The target is a type II toxin-antitoxin system PemK/MazF family toxin from a Chloroflexota bacterium.

Target sequence: MMNGWLSGHLCLTFVRRGNSNVVGDLVLAPLPFTDLSELKVRPVVVVADVGMRDWIVCQITSRWPERMLRIQIADSDLHNGNIRVISYARPDRIFTLNERVFRRTLGRLTDAKRDEILAAVRNLF

Starting nanobody sequence: QVQLQESGGGLVQAGGSLRLSCAVSGITVSILNMYWYRQAPGKQRELVAIILLDKETDYADSAKGRFTISRDNTKNTVYLQMDNLKPEDTAVYYCNAKFAISSYWGQGTQVTVSS

Structure prediction before any mutation:
Amino acid sequence: MMNGWLSGHLCLTFVRRGNSNVVGDLVLAPLPFTDLSELKVRPVVVVADVGMRDWIVCQITSRWPERMLRIQIADSDLHNGNIRVISYARPDRIFTLNERVFRRTLGRLTDAKRDEILAAVRNLF
Amino acid sequence: QVQLQESGGGLVQAGGSLRLSCAVSGITVSILNMYWYRQAPGKQRELVAIILLDKETDYADSAKGRFTISRDNTKNTVYLQMDNLKPEDTAVYYCNAKFAISSYWGQGTQVTVSS
Repeated sequence: MMNGWLSGHLCLTFVRRGNSNVVGDLVLAPLPFTDLSELKVRPVVVVADVGMRDWIVCQITSRWPERMLRIQIADSDLHNGNIRVISYARPDRIFTLNERVFRRTLGRLTDAKRDEILAAVRNLF
Repeated sequence: QVQLQESGGGLVQAGGSLRLSCAVSGITVSILNMYWYRQAPGKQRELVAIILLDKETDYADSAKGRFTISRDNTKNTVYLQMDNLKPEDTAVYYCNAKFAISSYWGQGTQVTVSS
């Protein structure tokens, strides 16, 4: 009931700024190039809440060799939204970000795909 | 080891200015995303300002137009210039560096704004 809509306010219709992120969200966020010289906005999966509006995210890429660690994400793996190209989560590419740097919500993963990605990140340790 | 040391806090009258410094050691500041957070008594720690490694900046709504984050790579130091201070800016201010999954914090510096 307290999660209802706030009508009549442009800023309040933007749920991302209303702090409704959850593990399994698919968002655009700036990540560093491998040489650490620049940032590029890329899709990421939110994988852990670490407090103070900080989150661990897992990088998504459109190209990653099958022989490498990857988890494919298809349109059927989303509750909402579309991935127009074949996309892969990279469980070995994880970053801590504040949600203020998130640019746009792209969708949310199904529970099954979310849990598969979380397990893969967990298994790295 | 990576260490962050804040300084420059203190007591100031409303309308005044302070400049906070965050000296970084153990890692070059130019490869970090750097943040200022603050925590008032009884409240959650909240984001104030961001400077990303490519120098893009962003600010909480409460700080826009009054606060300026900057970075000096030669001194390996990040600054928060705070102008037109208000009593509601009273808090402990924390510097934070993020690098990959790592998050490093300073000890905080107290800013007190009297009315």

Every structure and binding outcome here comes from computation, not from laboratory measurement.

## Variant 1: F99P

Phe99, in the binder's CDR3 loop, rests against target Leu36. What does F99P do?

Result: The modelled interface deteriorates sharply, and the starting design remains the parent. No reliable binding pose emerges. Proline removes the aromatic ring and restricts the backbone, and either change could unsettle CDR3.

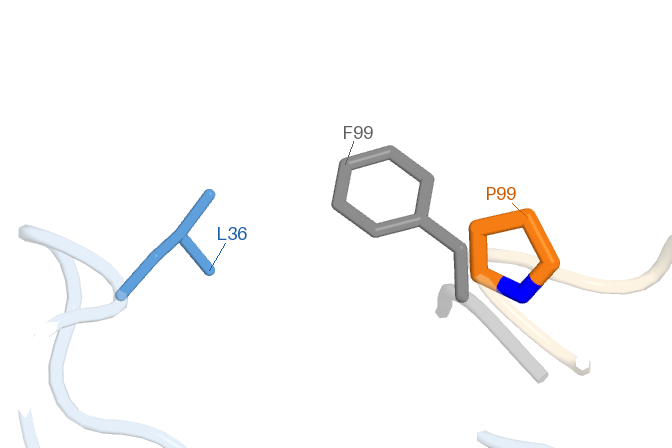
F99P on the parent's pose near target Leu36, with the old side chain gray, the new one orange and target residues blue. The close-ups each come from a single predicted structure, whose polar contacts are dashed; a bond that most other predictions lack is treated as absent in the text.

## Variant 2: L53G

Binder Leu53, in CDR2, touches target Glu38 and Leu39. How does L53G fare?

Result: The mutation is predicted to be very harmful and is dropped. The binder's placement becomes uncertain, perhaps because glycine offers no side chain for packing and loosens the loop.

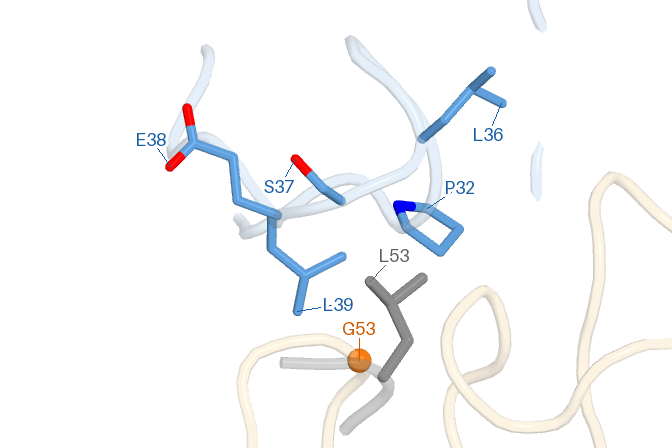
L53G beside target Pro32, Glu38 and Leu39.

## Variant 3: Y35R

In CDR1, binder Tyr35 lies against target Asn98. What follows from Y35R?

Result: The modelled interface deteriorates greatly, so Tyr35 stays. There is no dependable pose to inspect, but a flexible, charged arginine may substitute poorly for a flat ring.

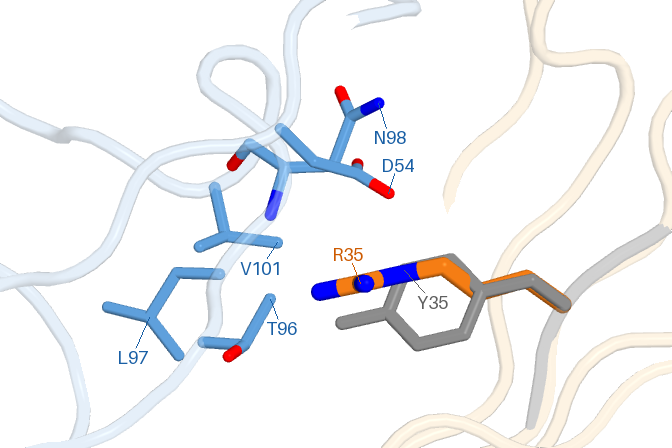
Y35R on the parent's pose, with target Leu97, Asn98 and Val101.

## Variant 4: L52A, L53F, F99Y

Binder Leu52 and Leu53 both touch target Leu39, with Leu53 also meeting target Glu38, while Phe99 contacts target Leu36. What happens with L52A, L53F and F99Y together?

Result: This set is predicted to be strongly harmful and is discarded. No clear pose forms. Shrinking one leucine while enlarging its neighbour may spoil the fit around target Leu39, though no single mutation can be blamed.

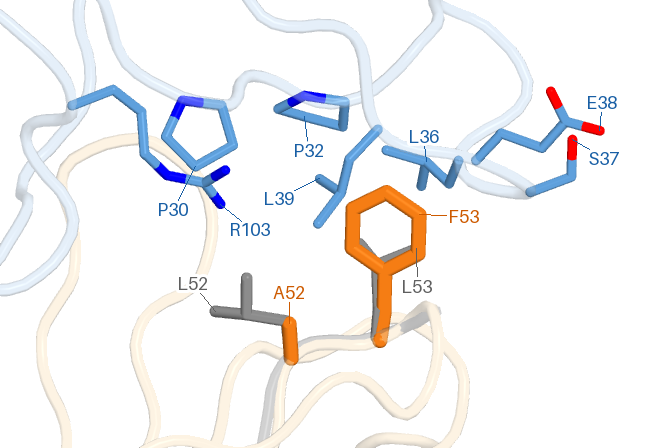
L52A and L53F on the parent's pose, near target Glu38 and Leu39.

## Variant 5: K98H

Binder Lys98, in CDR3, forms a salt bridge with target Asp54 and contacts target Thr96 and Leu97. What does K98H change?

Result: The modelled interface improves, and this variant becomes the parent. His98 keeps both packing contacts and hydrogen-bonds to target Asp54 and the backbone of target Thr96. Its ring, with two nitrogens in fixed geometry, may suit this strand better than a flexible lysine.

Elsewhere, binder Tyr37 trades its hydrogen bond to target Asp54 for contact with target Met52, and binder Asp61 loses its salt bridge to target Arg100.

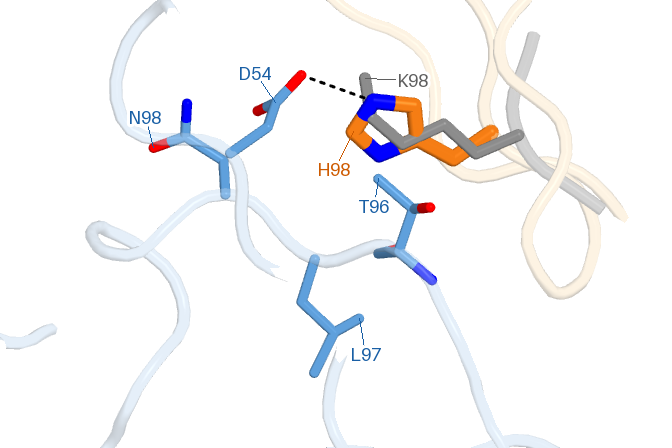
K98H with target Asp54, Thr96, Leu97 and Asn98.

## Variant 6: Y35S, D54F, Y59W

Binder Tyr35 contacts target Asn98. In CDR2, the binder's own Asp54 touches target Leu39, and Tyr59 makes a backbone hydrogen bond to target Arg100. How do Y35S, D54F and Y59W fare?

Result: Together they are predicted to be very harmful, and the parent stands. With no trustworthy pose, the ring lost at position 35 and the bulk added to CDR2 both remain plausible causes.

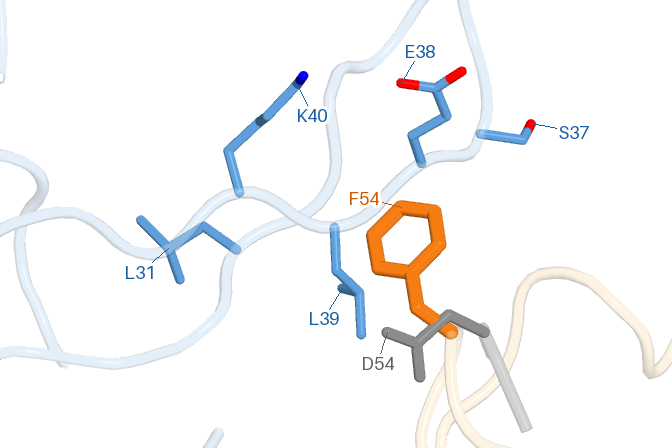
Binder D54F on the parent's pose, near target Ser37, Glu38 and Leu39.

## Variant 7: I31Y, I101L

Binder Ile31, in CDR1, has no consistent target contact in this parent. Ile101, in CDR3, sits against target Ile94 and Phe95 and makes a backbone hydrogen bond to target Thr96. What do I31Y and I101L do?

Result: The modelled interface deteriorates severely, and the pair is dropped. The binder finds no settled position. Tyrosine's bulk is the larger chemical change and may be responsible, but neither mutation is tested alone.

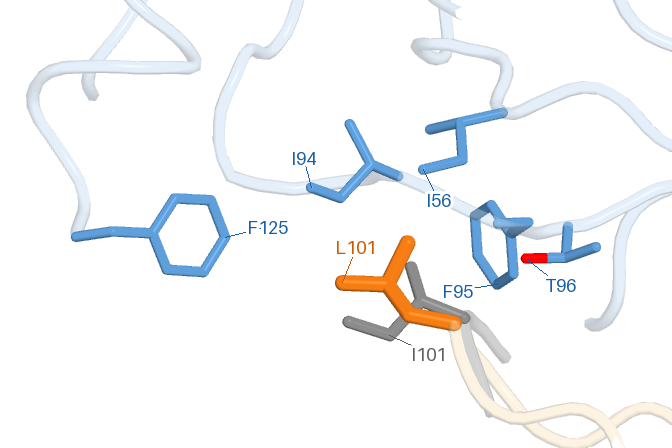
I101L with target Ile56, Ile94, Phe95 and Thr96.

## Variant 8: Y35N, I50Q, L52Y

Binder Tyr35 meets target Asn98. In CDR2, Ile50 touches target Arg100 and Val101, and Leu52 touches target Leu39. What comes of Y35N, I50Q and L52Y?

Result: The trio is predicted to be highly harmful, leaving the parent unchanged. The pose is unresolved. Placing polar amides at two packing positions may cost hydrophobic contact, while Tyr52 may crowd its site.

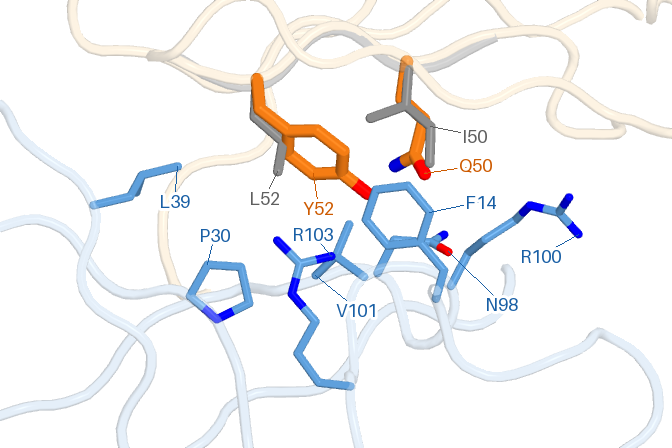
I50Q and L52Y on the parent's pose, with target Leu39, Arg100 and Val101.

## Variant 9: I50E, E56I, T57I

In the binder's CDR2, Ile50 contacts target Arg100 and Val101, Glu56 forms a salt bridge with target Arg103, and Thr57 has no regular partner. What is the effect of I50E, E56I and T57I?

Result: The modelled interface deteriorates markedly, and none is kept. No convincing pose appears. Ile56 cannot form the salt bridge, and Glu50 would put a charge beside nonpolar target Val101; either could contribute.

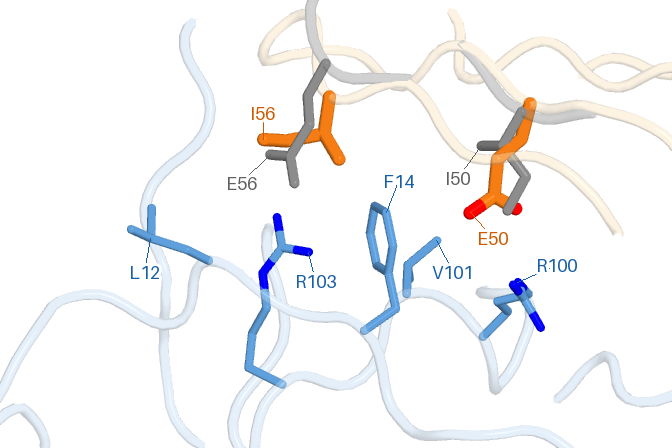
I50E and E56I on the parent's pose, with target Arg100, Val101 and Arg103.

## Variant 10: N33Y, L53M, I101L

Binder Asn33, in CDR1, only grazes target Leu97. Binder Leu53 touches target Glu38 and Leu39, and Ile101 meets target Ile94, Phe95 and Thr96. How do N33Y, L53M and I101L fare?

Result: The combination is predicted to be helpful and becomes the parent. The pose shifts. Tyr33 lies against target Leu97 and hydrogen-bonds to the backbone of target Pro30, while Met53 contacts target Pro32 and Leu39. Leu101 keeps isoleucine's contacts and adds target Ile56, and binder Asp58 gains packing against target Arg100.

Longer or differently branched side chains may fill this largely nonpolar surface better, though the credit cannot be divided. I101L also appears in variant 7, so the accompanying mutations evidently matter.

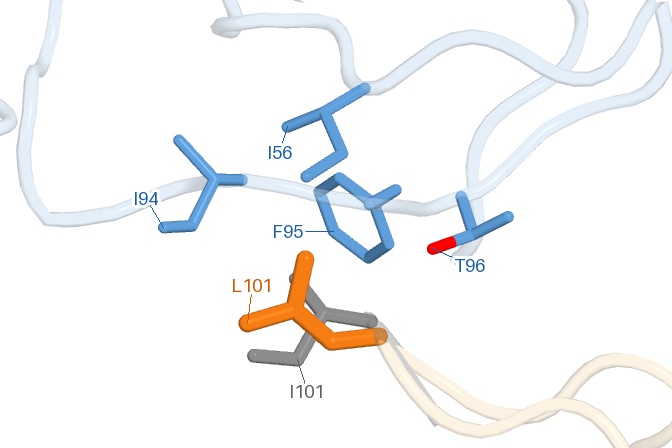
I101L among target Ile56, Ile94, Phe95 and Thr96.

## Variant 11: F99S, L101I

Binder Phe99 touches target Leu36, while Leu101 contacts target Ile56, Ile94, Phe95 and Thr96. What happens with F99S and L101I?

Result: The modelled interface deteriorates steeply, and both are rejected. No reliable pose remains. Since earlier parents accommodate Ile101, exchanging the Phe99 ring for a small polar serine is the likelier cause.

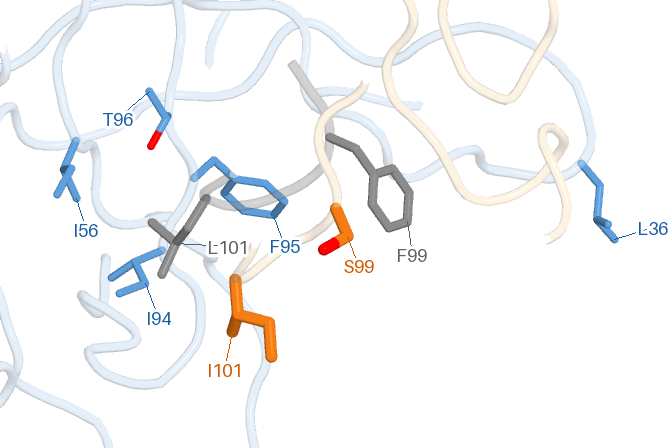
F99S and L101I with target Leu36, Ile56, Ile94 and Phe95.

## Variant 12: T28S, I50M

Binder Thr28, in CDR1, makes no lasting target contact, and Ile50 rests against target Arg100 and Val101. What do T28S and I50M do?

Result: The modelled interface improves, and both pass into the new parent. Ser28 still lacks a steady partner, Met50 keeps the same two, and binder Met53 gains target Ser37. Flexible methionine may fit more easily than branched isoleucine, but the contacts do not clearly explain the gain or separate the mutations.

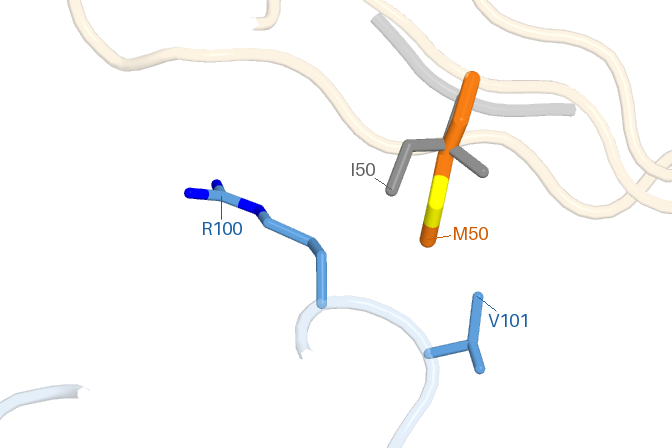
I50M beside target Arg100 and Val101.

## Variant 13: H98N

Binder His98 hydrogen-bonds to target Asp54 and the target Thr96 backbone, and lies against target Thr96 and Leu97. How does H98N compare?

Result: It is predicted to be very harmful, so His98 stays. Asn98 retains only the bond to target Asp54, and binder Met53 loses target Ser37. Both lysine and histidine reach target Thr96 and Leu97, suggesting that this position needs packing as well as a polar bond.

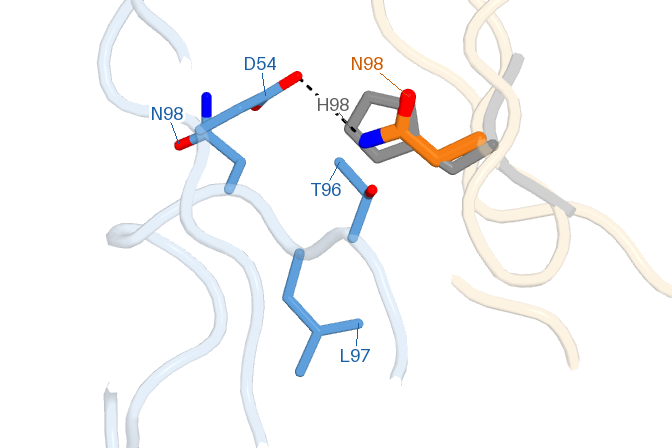
H98N with target Asp54, Thr96, Leu97 and Asn98.

## Variant 14: Y33W, M53A, Y59H

Binder Tyr33 engages target Pro30 and Leu97, Met53 touches target Pro32, Ser37 and Leu39, and Tyr59 makes a backbone hydrogen bond to target Arg100. What follows from Y33W, M53A and Y59H?

Result: The modelled interface deteriorates badly, and the parent is retained. The binder's placement is unclear. Tryptophan lacks tyrosine's hydroxyl and alanine lacks methionine's reach, so several contacts may fail together.

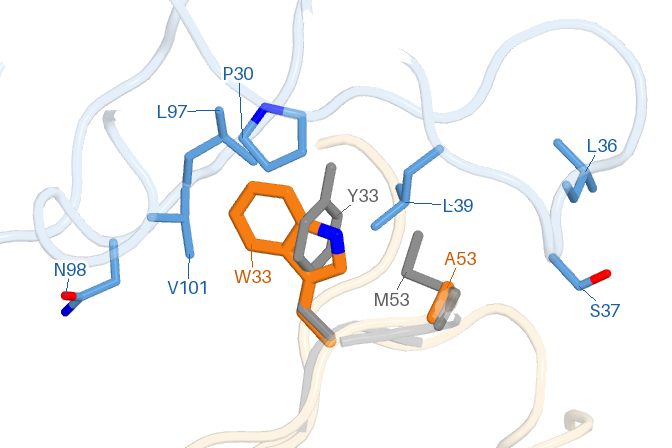
Y33W and M53A on the parent's pose, with target Pro30, Ser37, Leu39 and Leu97.

## Variant 15: I31H, L52Y

Binder Ile31 now touches target Leu36, and Leu52 contacts target Leu39. How do I31H and L52Y fare?

Result: The pair is predicted to be strongly harmful and is dropped. No dependable pose emerges. More polar rings may match these target leucines poorly, although L52Y, as in variant 8, is not tested alone.

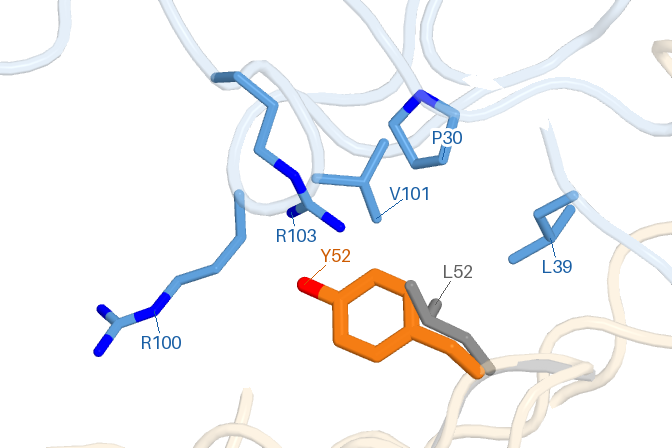
L52Y on the parent's pose, near target Pro30, Leu39 and Val101.

## Variant 16: I31P, Y33P, D54H

Binder Ile31 contacts target Leu36, Tyr33 engages target Pro30 and Leu97, and binder Asp54 just brushes target Ser37 and Leu39. What do I31P, Y33P and D54H do?

Result: The modelled interface deteriorates greatly, and none is adopted. The pose is uncertain. Two prolines could distort CDR1 while removing the Tyr33 contacts; the part played by D54H is unknown.

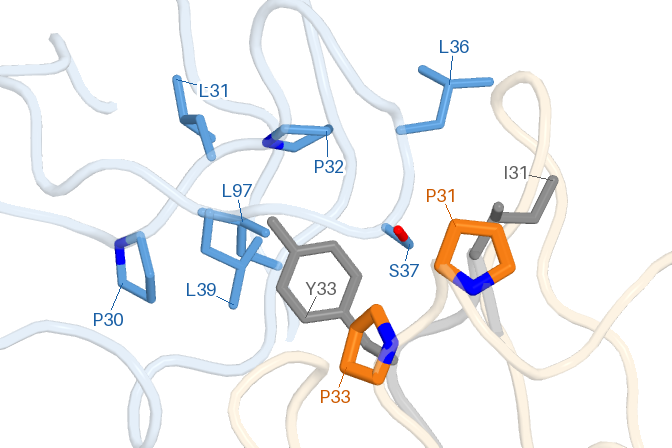
I31P and Y33P on the parent's pose, with target Pro30, Leu36 and Leu97.

## The resulting design

Variant 12 is the best overall, carrying T28S, N33Y, I50M, L53M, K98H and I101L. Its modelled interface improves greatly on the start and is predicted with confidence.

Final sequence: QVQLQESGGGLVQAGGSLRLSCAVSGISVSILYMYWYRQAPGKQRELVAMILMDKETDYADSAKGRFTISRDNTKNTVYLQMDNLKPEDTAVYYCNAHFALSSYWGQGTQVTVSS

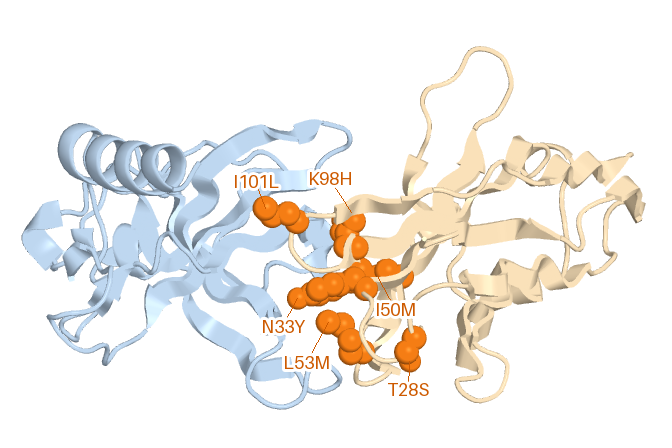
The whole final complex, with the target pale blue, the binder pale orange and side chains that differ from the start as orange spheres.

## What this target wants

The predictions favor a CDR3 that follows the target strand from Ile94 to Leu97. Binder His98 combines packing with hydrogen bonds, the backbones of Ala100 and Leu101 bond to target Thr96, and Leu101 covers target Ile56, Ile94 and Phe95.

Around this, they favor hydrophobic binder residues: Ile31 and Phe99 against target Leu36, Leu52 and Met53 against target Leu39, and Met50 against target Arg100 and Val101. Binder Tyr33 offers a ring to target Leu97 and a hydrogen bond to target Pro30, while Tyr35 and Tyr37 meet target Asn98. The binder's acidic Glu56 and Asp58 pair with target Arg103 and Arg100, respectively.

They most clearly disfavor binder Pro99, Gly53, Arg35 and Asn98, each tested alone. Rings at binder positions 31 and 52 and polar side chains at 50 also look unfavorable, though that evidence comes only from combined mutations.